How does a small helical protein grip a surface where greasy side chains lie among charged groups and exposed backbone? It has to cover the nonpolar parts while offering partners to any polar groups it takes out of water. A 70-residue minibinder faces this problem on the catalytic subunit of molybdopterin synthase from Dictyostelium discoideum.

Target sequence: MSKESRIFIEISENIIDLNYWYKIVSDDSSGATSSFLGTTRNEFKGKSVERLEYETYEPMAIKEIEKICKTILNGFENDIKKIGIVHRIGNVPVGESSILIVISSGHRKSSLEAVHYAIDTIKSTVPIWKKEFYTDGSENQWKGNCESCHFNNNNHPH

Starting binder sequence: MTFNEVKKKVYKRAFEVVGDESLPEEYNISADFPKIIFDNIDKFDTDDDLYEYAMEKIDEAEKKIEEAKQ

The two are predicted to dock like this:
């Protein structure tokens, strides 16, 4: 149970409803809303992708995402109004989105930079992993959410 | 045990160690959970061996967290 009325977090199997989430973070004092939408692409390293499957340990994922949101609210000269983050689990076919980050702010610089920070930090710290299923029927092993990321403090997430 | 079972048990144990408390950033083992599993996935003959390794690392982190609280 969160007491923070400005943070909205979901882990869901459902298709992401953009209009719903943009309304969730709307605020009359906000002059800008920025977002990131992560979508399943049709190829990876020369192979045709059919779908991704996402898995997480939800209690930890919620905890880590909430921590990121609190860091954002405490930064940006308190210009951030509301934060919405939803990540899908389960099957996410090509063309469907796996993550939406949406952040409202008084002025555009804050929400643009906050969204950038949020996606980079989520990919490097939140325990969500994926498996790729290819159109030829093959699949890869479960991997962290960052393809080039080894979760090493010395490496920059790609 | 399967790799999926290893992941779930390791993250469950790590969550029990961390709980809902705020910890100093250097002891936030939830940021290390992917490293425990994914950096070591090919280093062991069986997934049971990976599990034992991961549990040892979490126990070490738990000790450090308890020492930091004193």
């Amino acid at each position: 149970m969160s007491k923070e009325s400005r943070i909205f977090i979901e882990i869901s199997e459902n298709i992401i409803d953009l209009n719903y989430w943009y309304k969730i973070v709307s605020d009359d004092s906000s002059g800008a809303t920025s977002s990131f939408l992560g979508t399943t692409r049709n190829e990876f390293k020369g192979k045709s992708v059919e779908r991704l499957e996402y898995e997480t340990y939800e209690p930890m994922a919620i905890k880590e995402i909430e921590k990121i949101c609190k860091t954002i609210l405490n930064g940006f000269e308190n210009d951030i109004k509301k934060i919405g983050i939803v990540h899908r689990i389960g099957n996410v076919p090509v063309g469907e989105s796996s993550i939406l980050i949406v952040i409202s702010s008084g002025h555009r610089k804050s929400s643009l930079e906050a969204v950038h920070y949020a996606i980079d930090t989520i990919k490097s710290t939140v325990p969500i992993w994926k498996k790729e299923f290819y159109t030829d029927g093959s699949e890869n092993q479960w991997k962290g959410n960052c393809e080039s990321c080894h979760f090493n403090n010395n490496n920059h997430p790609h | 045990m399967t790799f999926n079972e290893v992941k779930k048990k390791v993250y469950k144990r790590a969550f029990e160690v961390v709980g809902d408390e705020s910890l100093p950033e250097e002891y936030n083992i939830s940021a290390d959970f992917p490293k425990i599993i994914f950096d070591n996935i090919d280093k062991f003959d069986t997934d049971d061996d990976l599990y034992e390794y991961a549990m040892e690392k979490i126990d070490e982190a738990e000790k450090k967290i308890e020492e930091a609280k004193q």

All structures and changes in binding here are computed, not measured. Each variant is built on the current lead and compared with it. The first lead is the starting design, which cannot be placed reliably on the target. Substitutions are always in the binder, and target residues are marked as such.

Is K12Y+V18W+P34Y predicted to strengthen or weaken binding?

Prediction: It weakens it. Aromatic rings enter helices 1 and 2, but neither design has a dependable pose, so contacts cannot explain the loss.

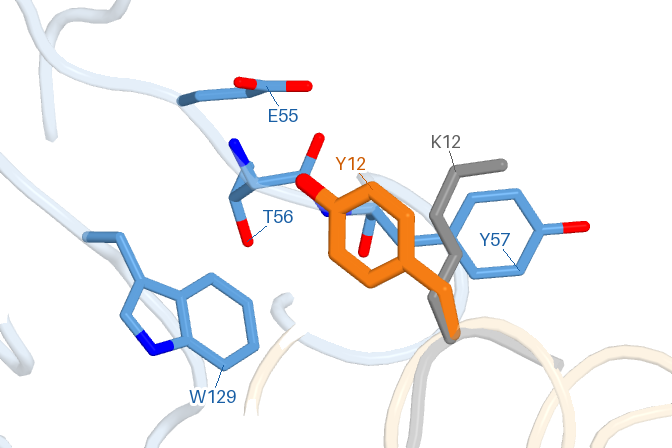
K12Y near target E55, T56, Y57 and W129, with the old binder overlaid on the new pose (old side chain gray, new orange, target blue). Here and below, any dashes link polar atoms that lie close in one sampled model; the discussion ignores those that don't recur across predictions.

Is it correct to say that Y11L+P34Y outperforms the current lead?

Prediction: No, modelled binding is on par. Helix 1 loses a ring and helix 2 gains one, and the binder's placement stays uncertain.

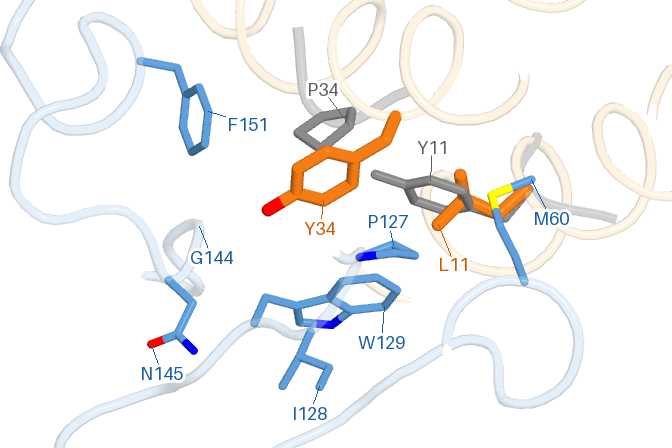
Y11L+P34Y with target M60, P127, W129 and N145.

Is F3V+P34Y+K35H likely to gain or lose affinity?

Prediction: It is likely to gain slightly, and it becomes the lead. A pose emerges in which Y34, on helix 2, hydrogen-bonds to the backbone of target N145 and C146, as a proline side chain cannot. V3 and H35 make no lasting contact, though the effects cannot be separated here.

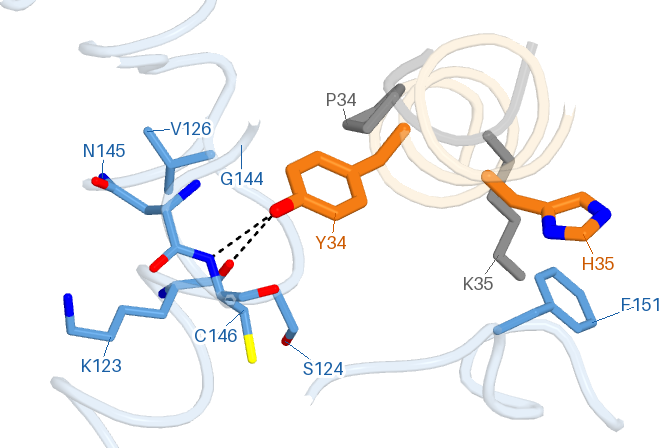
P34Y+K35H with target K123, S124, N145 and C146.

How does V18T+A31T+D32K change binding?

Prediction: It leaves binding about as is, and is not kept. In the lead, V18 rests against target K63, A31 grazes target T125 and D32 has no regular partner. The variant's pose is too uncertain for comparison.

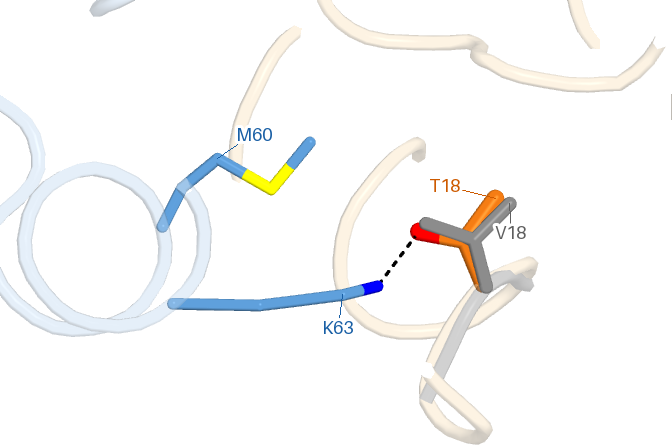
V18T beside target M60 and K63.

Does N4I leave affinity intact?

Prediction: Computed affinity rises slightly, and I4 is carried forward. On helix 1, N4 hydrogen-bonds to target E55 and leans on target W142. In a shifted pose, isoleucine lies against both and against target W129, so added nonpolar contact may offset the lost bond.

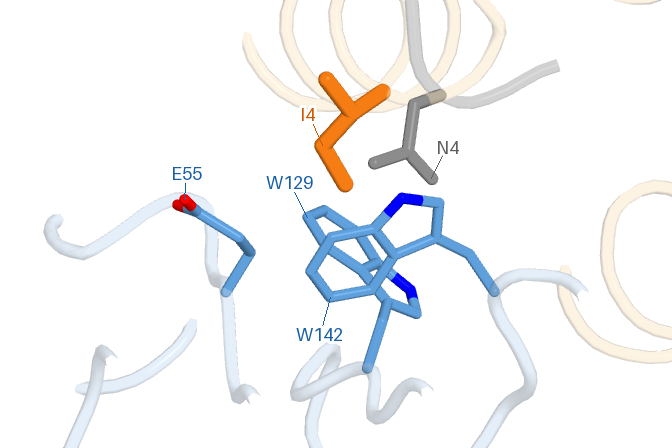
N4I among target E55, W129 and W142.

Should D32F strengthen or weaken binding?

Prediction: Neither; binding stays about the same, and the lead stands. This helix 2 position has no stable target contact with either side chain. The pose shifts, adding a salt bridge from binder E21 to target K63 without evident benefit.

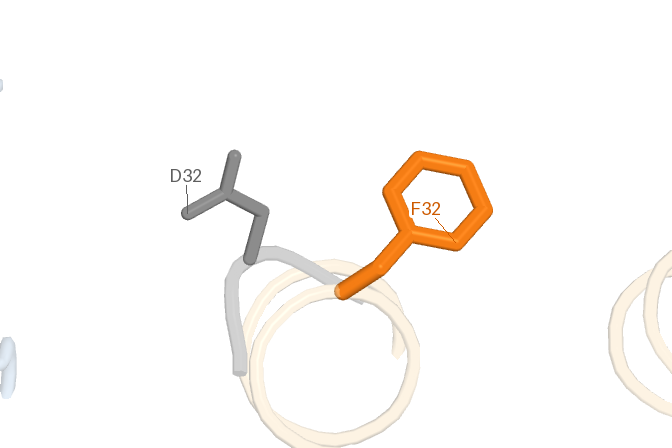
D32F, with the old binder overlaid on the new pose and no target residue near enough to draw.

Does H35I outperform the current lead?

Prediction: No, it is on par, and H35 stays. Histidine skims target S124 and C149, whereas isoleucine settles against target F151 as the pose moves. That nonpolar contact apparently adds little overall.

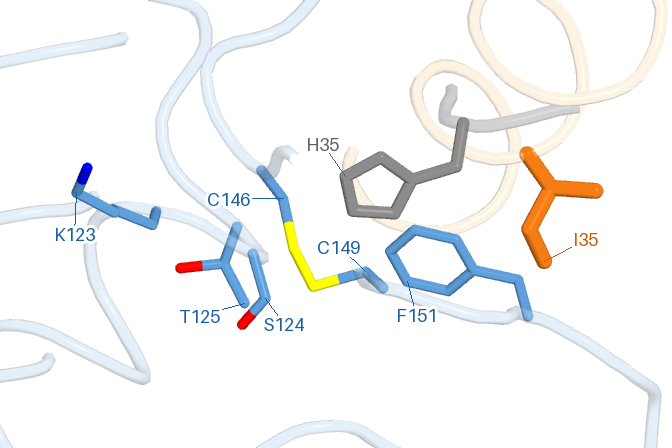
H35I near target S124, C149 and F151.

Would V3F+K7Q+D47Y gain or lose affinity?

Prediction: It is likely to gain, and all three substitutions enter the lead. The pose shifts, and the restored F3 reaches target W129 as well as W142, which valine already touches. Q7 meets target W129 as lysine does, while position 47 on helix 3 stays out of contact. Aromatic packing by F3 is a plausible cause, but it is not isolated.

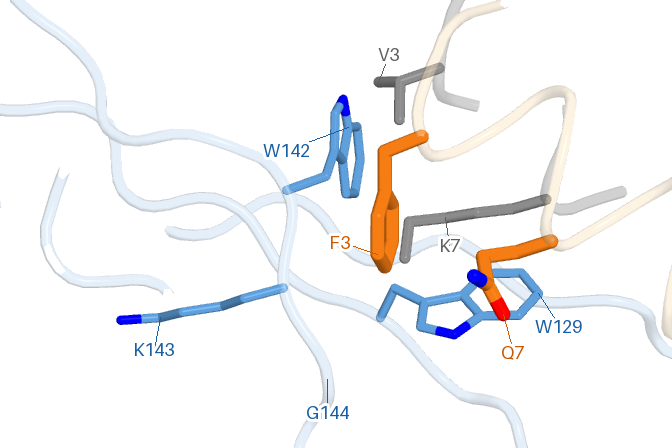
V3F+K7Q beside target W129 and W142.

What does K12I+F15L+F38M do to binding?

Prediction: It erodes it. F15 on helix 1 spans target Y57, P59, M60 and K63, but leucine holds none of them, and I12 only brushes target Y57, where K12 packs. M38 finds target T125, W129, N152 and N153 in a different pose. Losing the broad ring at position 15 may contribute.

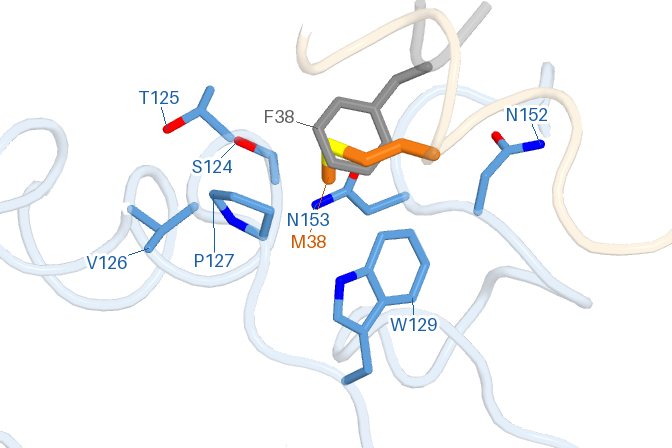
F38M with target T125, W129, N152 and N153.

Is affinity preserved with I4N+K12N?

Prediction: No, expected affinity drops. N4 hydrogen-bonds to target E55 and W142, and N12 trades packing on target Y57 for a hydrogen bond. The pose shifts, and binder K8 loses its salt bridge to target E55. The new bonds, which compete with water, may not repay these losses.

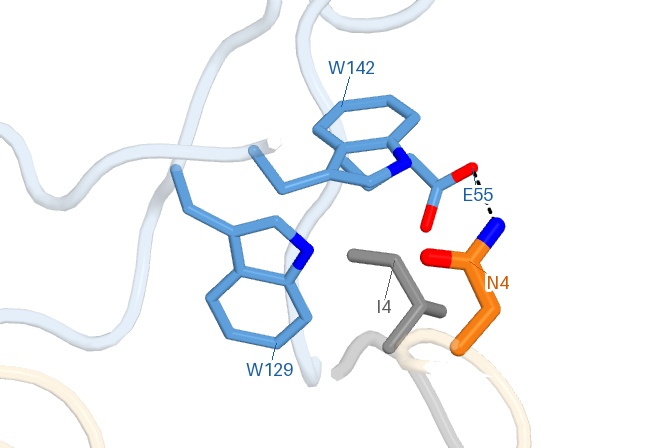
I4N among target E55, W129 and W142.

Is Y11V+Y34N predicted to strengthen or weaken binding?

Prediction: It weakens it. V11 touches the same target residues as tyrosine (Y57, M60, P127 and W129) but probably fills the space less well. Position 34 makes only glancing contact before and after, and the shift takes binder F3 off target W129. Either substitution could be responsible.

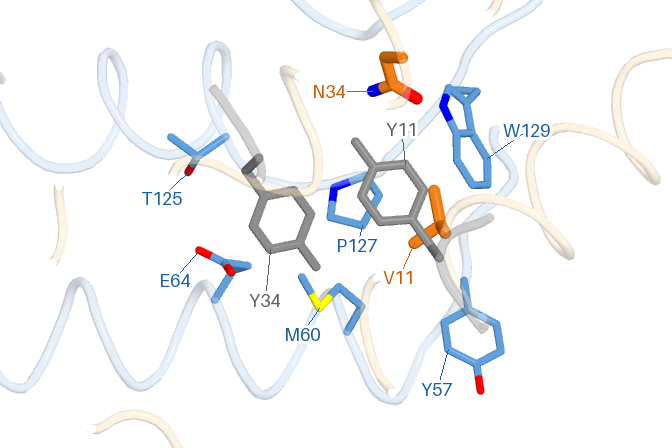
Y11V+Y34N with target Y57, M60, T125, P127 and W129.

Is it fair to say that F15Y outperforms the current lead?

Prediction: No, it underperforms. Both rings lie against target Y57, P59, M60 and K63, so the added hydroxyl may be costly to bury. Nearby, binder S30 loses its hydrogen bond to target E64, although the backbone of binder A31 gains one.

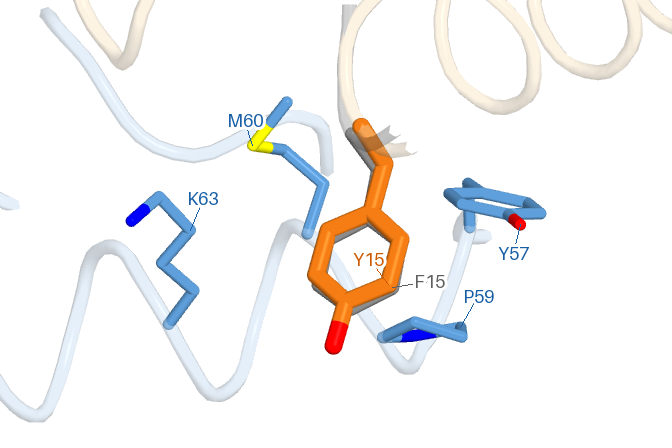
F15Y against target Y57, P59, M60 and K63.

Is F3D+Y34H+F44Y likely to gain or lose affinity?

Prediction: It is likely to lose a great deal, and no reliable pose remains. Aspartate puts a charge where F3 meets target W129 and W142, probably a poor match. Contributions from the lightly touching position 34 or the noncontacting loop position 44 cannot be excluded.

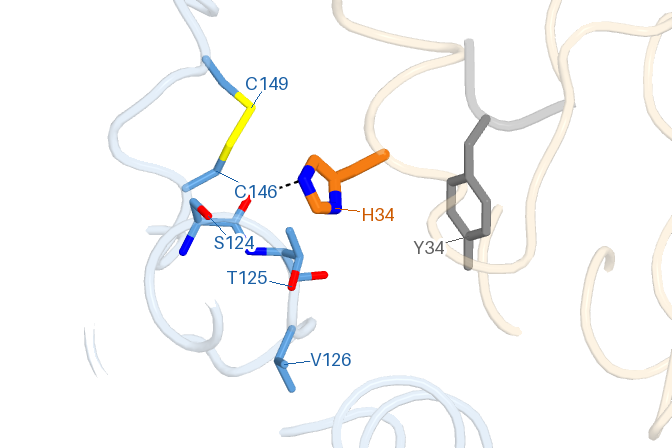
Y34H near target S124, T125, V126 and C146, with the old binder overlaid on the new pose.

How does I4N+Y11W alter binding?

Prediction: It boosts it greatly, and both substitutions are kept. W11 has the same target neighbours as tyrosine (Y57, M60, P127 and W129), and its larger ring probably covers them more fully. N4 gives up packing on target E55, hydrogen-bonds to target W129 and stays against target W142. As the pose shifts, binder K8 bonds to the backbone of target T56, and binder Y34 settles onto target V126. This variant alone cannot divide the credit.

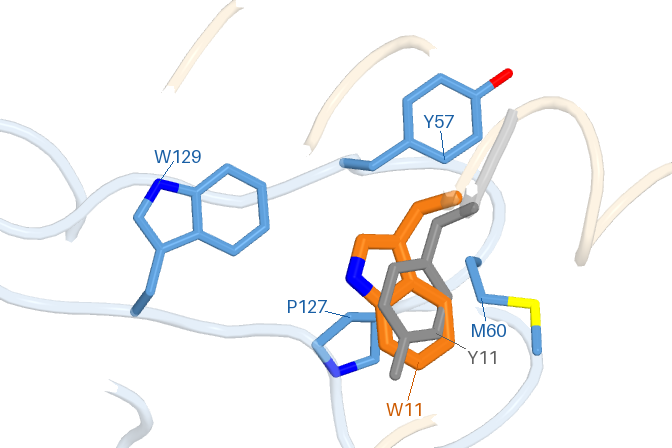
Y11W among target Y57, M60, P127 and W129.

Does Y34P leave affinity intact?

Prediction: No, computed affinity drops. In this lead, Y34 hydrogen-bonds to the backbone of target K123, N145 and C146 and nestles against target S124, T125, V126 and C146. Proline keeps only target T125, and the shifted binder loses the contacts of W11 and F38 with target W129. Tyrosine's reach and hydroxyl appear to anchor helix 2.

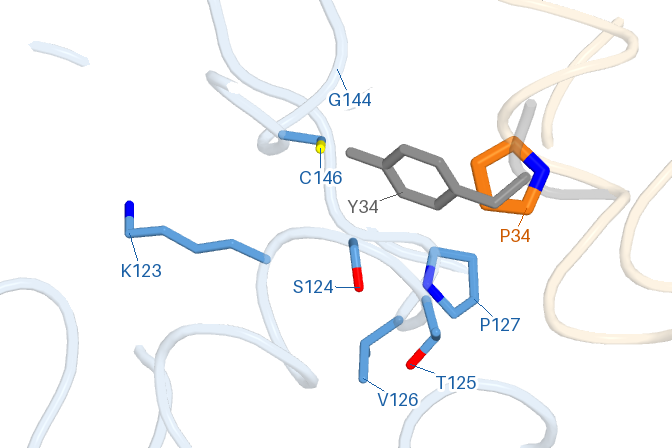
Y34P with target K123, S124, T125, V126 and C146.

Does W11Y+Y34P outperform the current lead?

Prediction: No, it falls far short. P34 again lacks tyrosine's bonds to the backbone, Y11 keeps tryptophan's neighbours, and binder K8 and V18 lose contact with target T56 and M60, respectively. Only position 11 distinguishes this variant from Y34P alone, so the larger predicted loss suggests that tryptophan matters in itself.

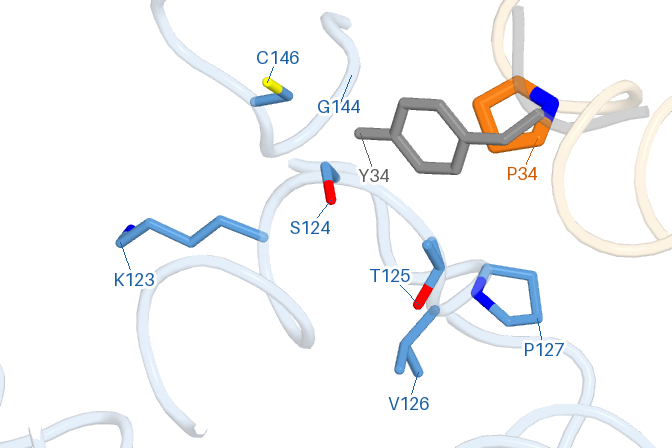
Y34P in the double variant, near target S124, T125 and P127.

Would F3L+Q7M+Y34P gain or lose affinity?

Prediction: It is likely to lose. L3 keeps target W142 but exchanges target W129 for Q141, M7 touches target W129 as glutamine does, and P34 makes no lasting contact. The loss resembles that of Y34P alone, so the helix 1 changes offer no clear rescue.

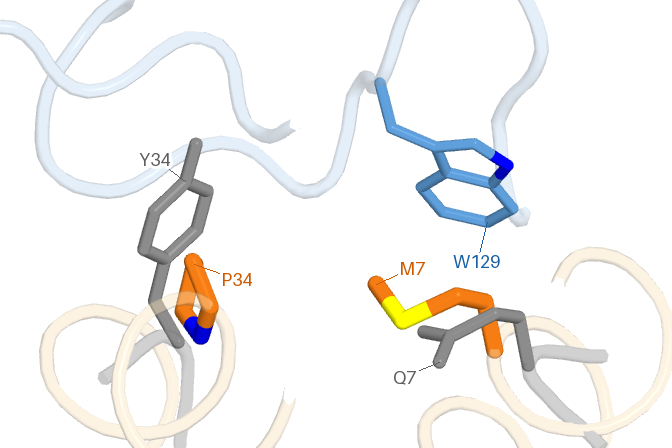
Q7M+Y34P with target W129, the old binder overlaid on the new pose.

What is the effect of F3V+Y34Q on binding?

Prediction: It erodes it. V3 also exchanges target W129 for Q141. Q34 bonds to the backbone of target T125 and V126 but misses tyrosine's partners, target K123, N145 and C146. Hydrogen bonding alone may not replace tyrosine, though both positions lose a ring here.

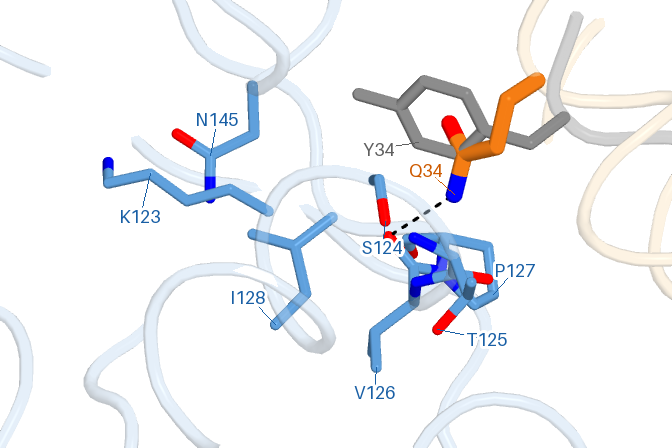
Y34Q with target K123, T125, V126 and N145.

Is affinity preserved with S30N?

Prediction: Yes, expected affinity holds, and S30 stays. Both small polar side chains touch and hydrogen-bond to target E64 from helix 2, apparently doing the same job.

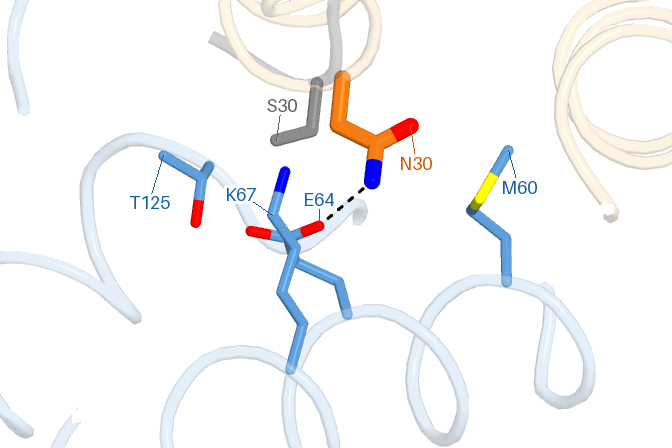
S30N near target M60, E64, K67 and T125.

Which design comes out best overall?

The lead produced by I4N+Y11W is predicted to bind far better than the start, with moderate confidence in its interface. Its net substitutions are K7Q+Y11W+P34Y+K35H+D47Y, since F3 and N4 have returned.

Final binder sequence: MTFNEVQKKVWKRAFEVVGDESLPEEYNISADFYHIIFDNIDKFDTYDDLYEYAMEKIDEAEKKIEEAKQ

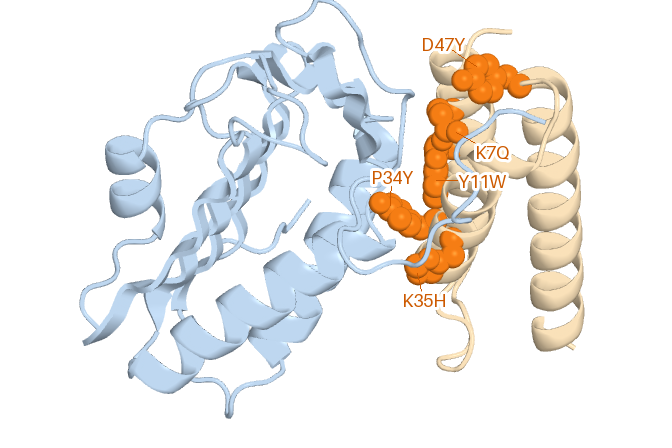
The final complex, with the target pale blue, the binder pale orange and side chains that differ from the start as orange spheres.

What does this target want from a binder?

The predictions favor aromatic side chains supported by polar contacts. On helix 1, they favor tryptophan at 11 against target Y57, M60, P127 and W129, and phenylalanine at 15 across target Y57, P59, M60 and K63. F3 appears to suit target W129 and W142, although it is never varied alone. On helix 2, they favor tyrosine at 34, which combines ring packing with hydrogen bonds to the target backbone.

Around these rings, binder K8 pairs with target E55, V18 and F38 add nonpolar contact, and either serine or asparagine at 30 serves target E64. The preference at position 4 is less clear, and the greasier residues tried at 32 and 35 bring no predicted gain. The predictions argue against a hydroxyl on the ring at 15 and proline at 34 and, from combined substitutions, against smaller side chains at 11, 15 and 34 or a negative charge at 3.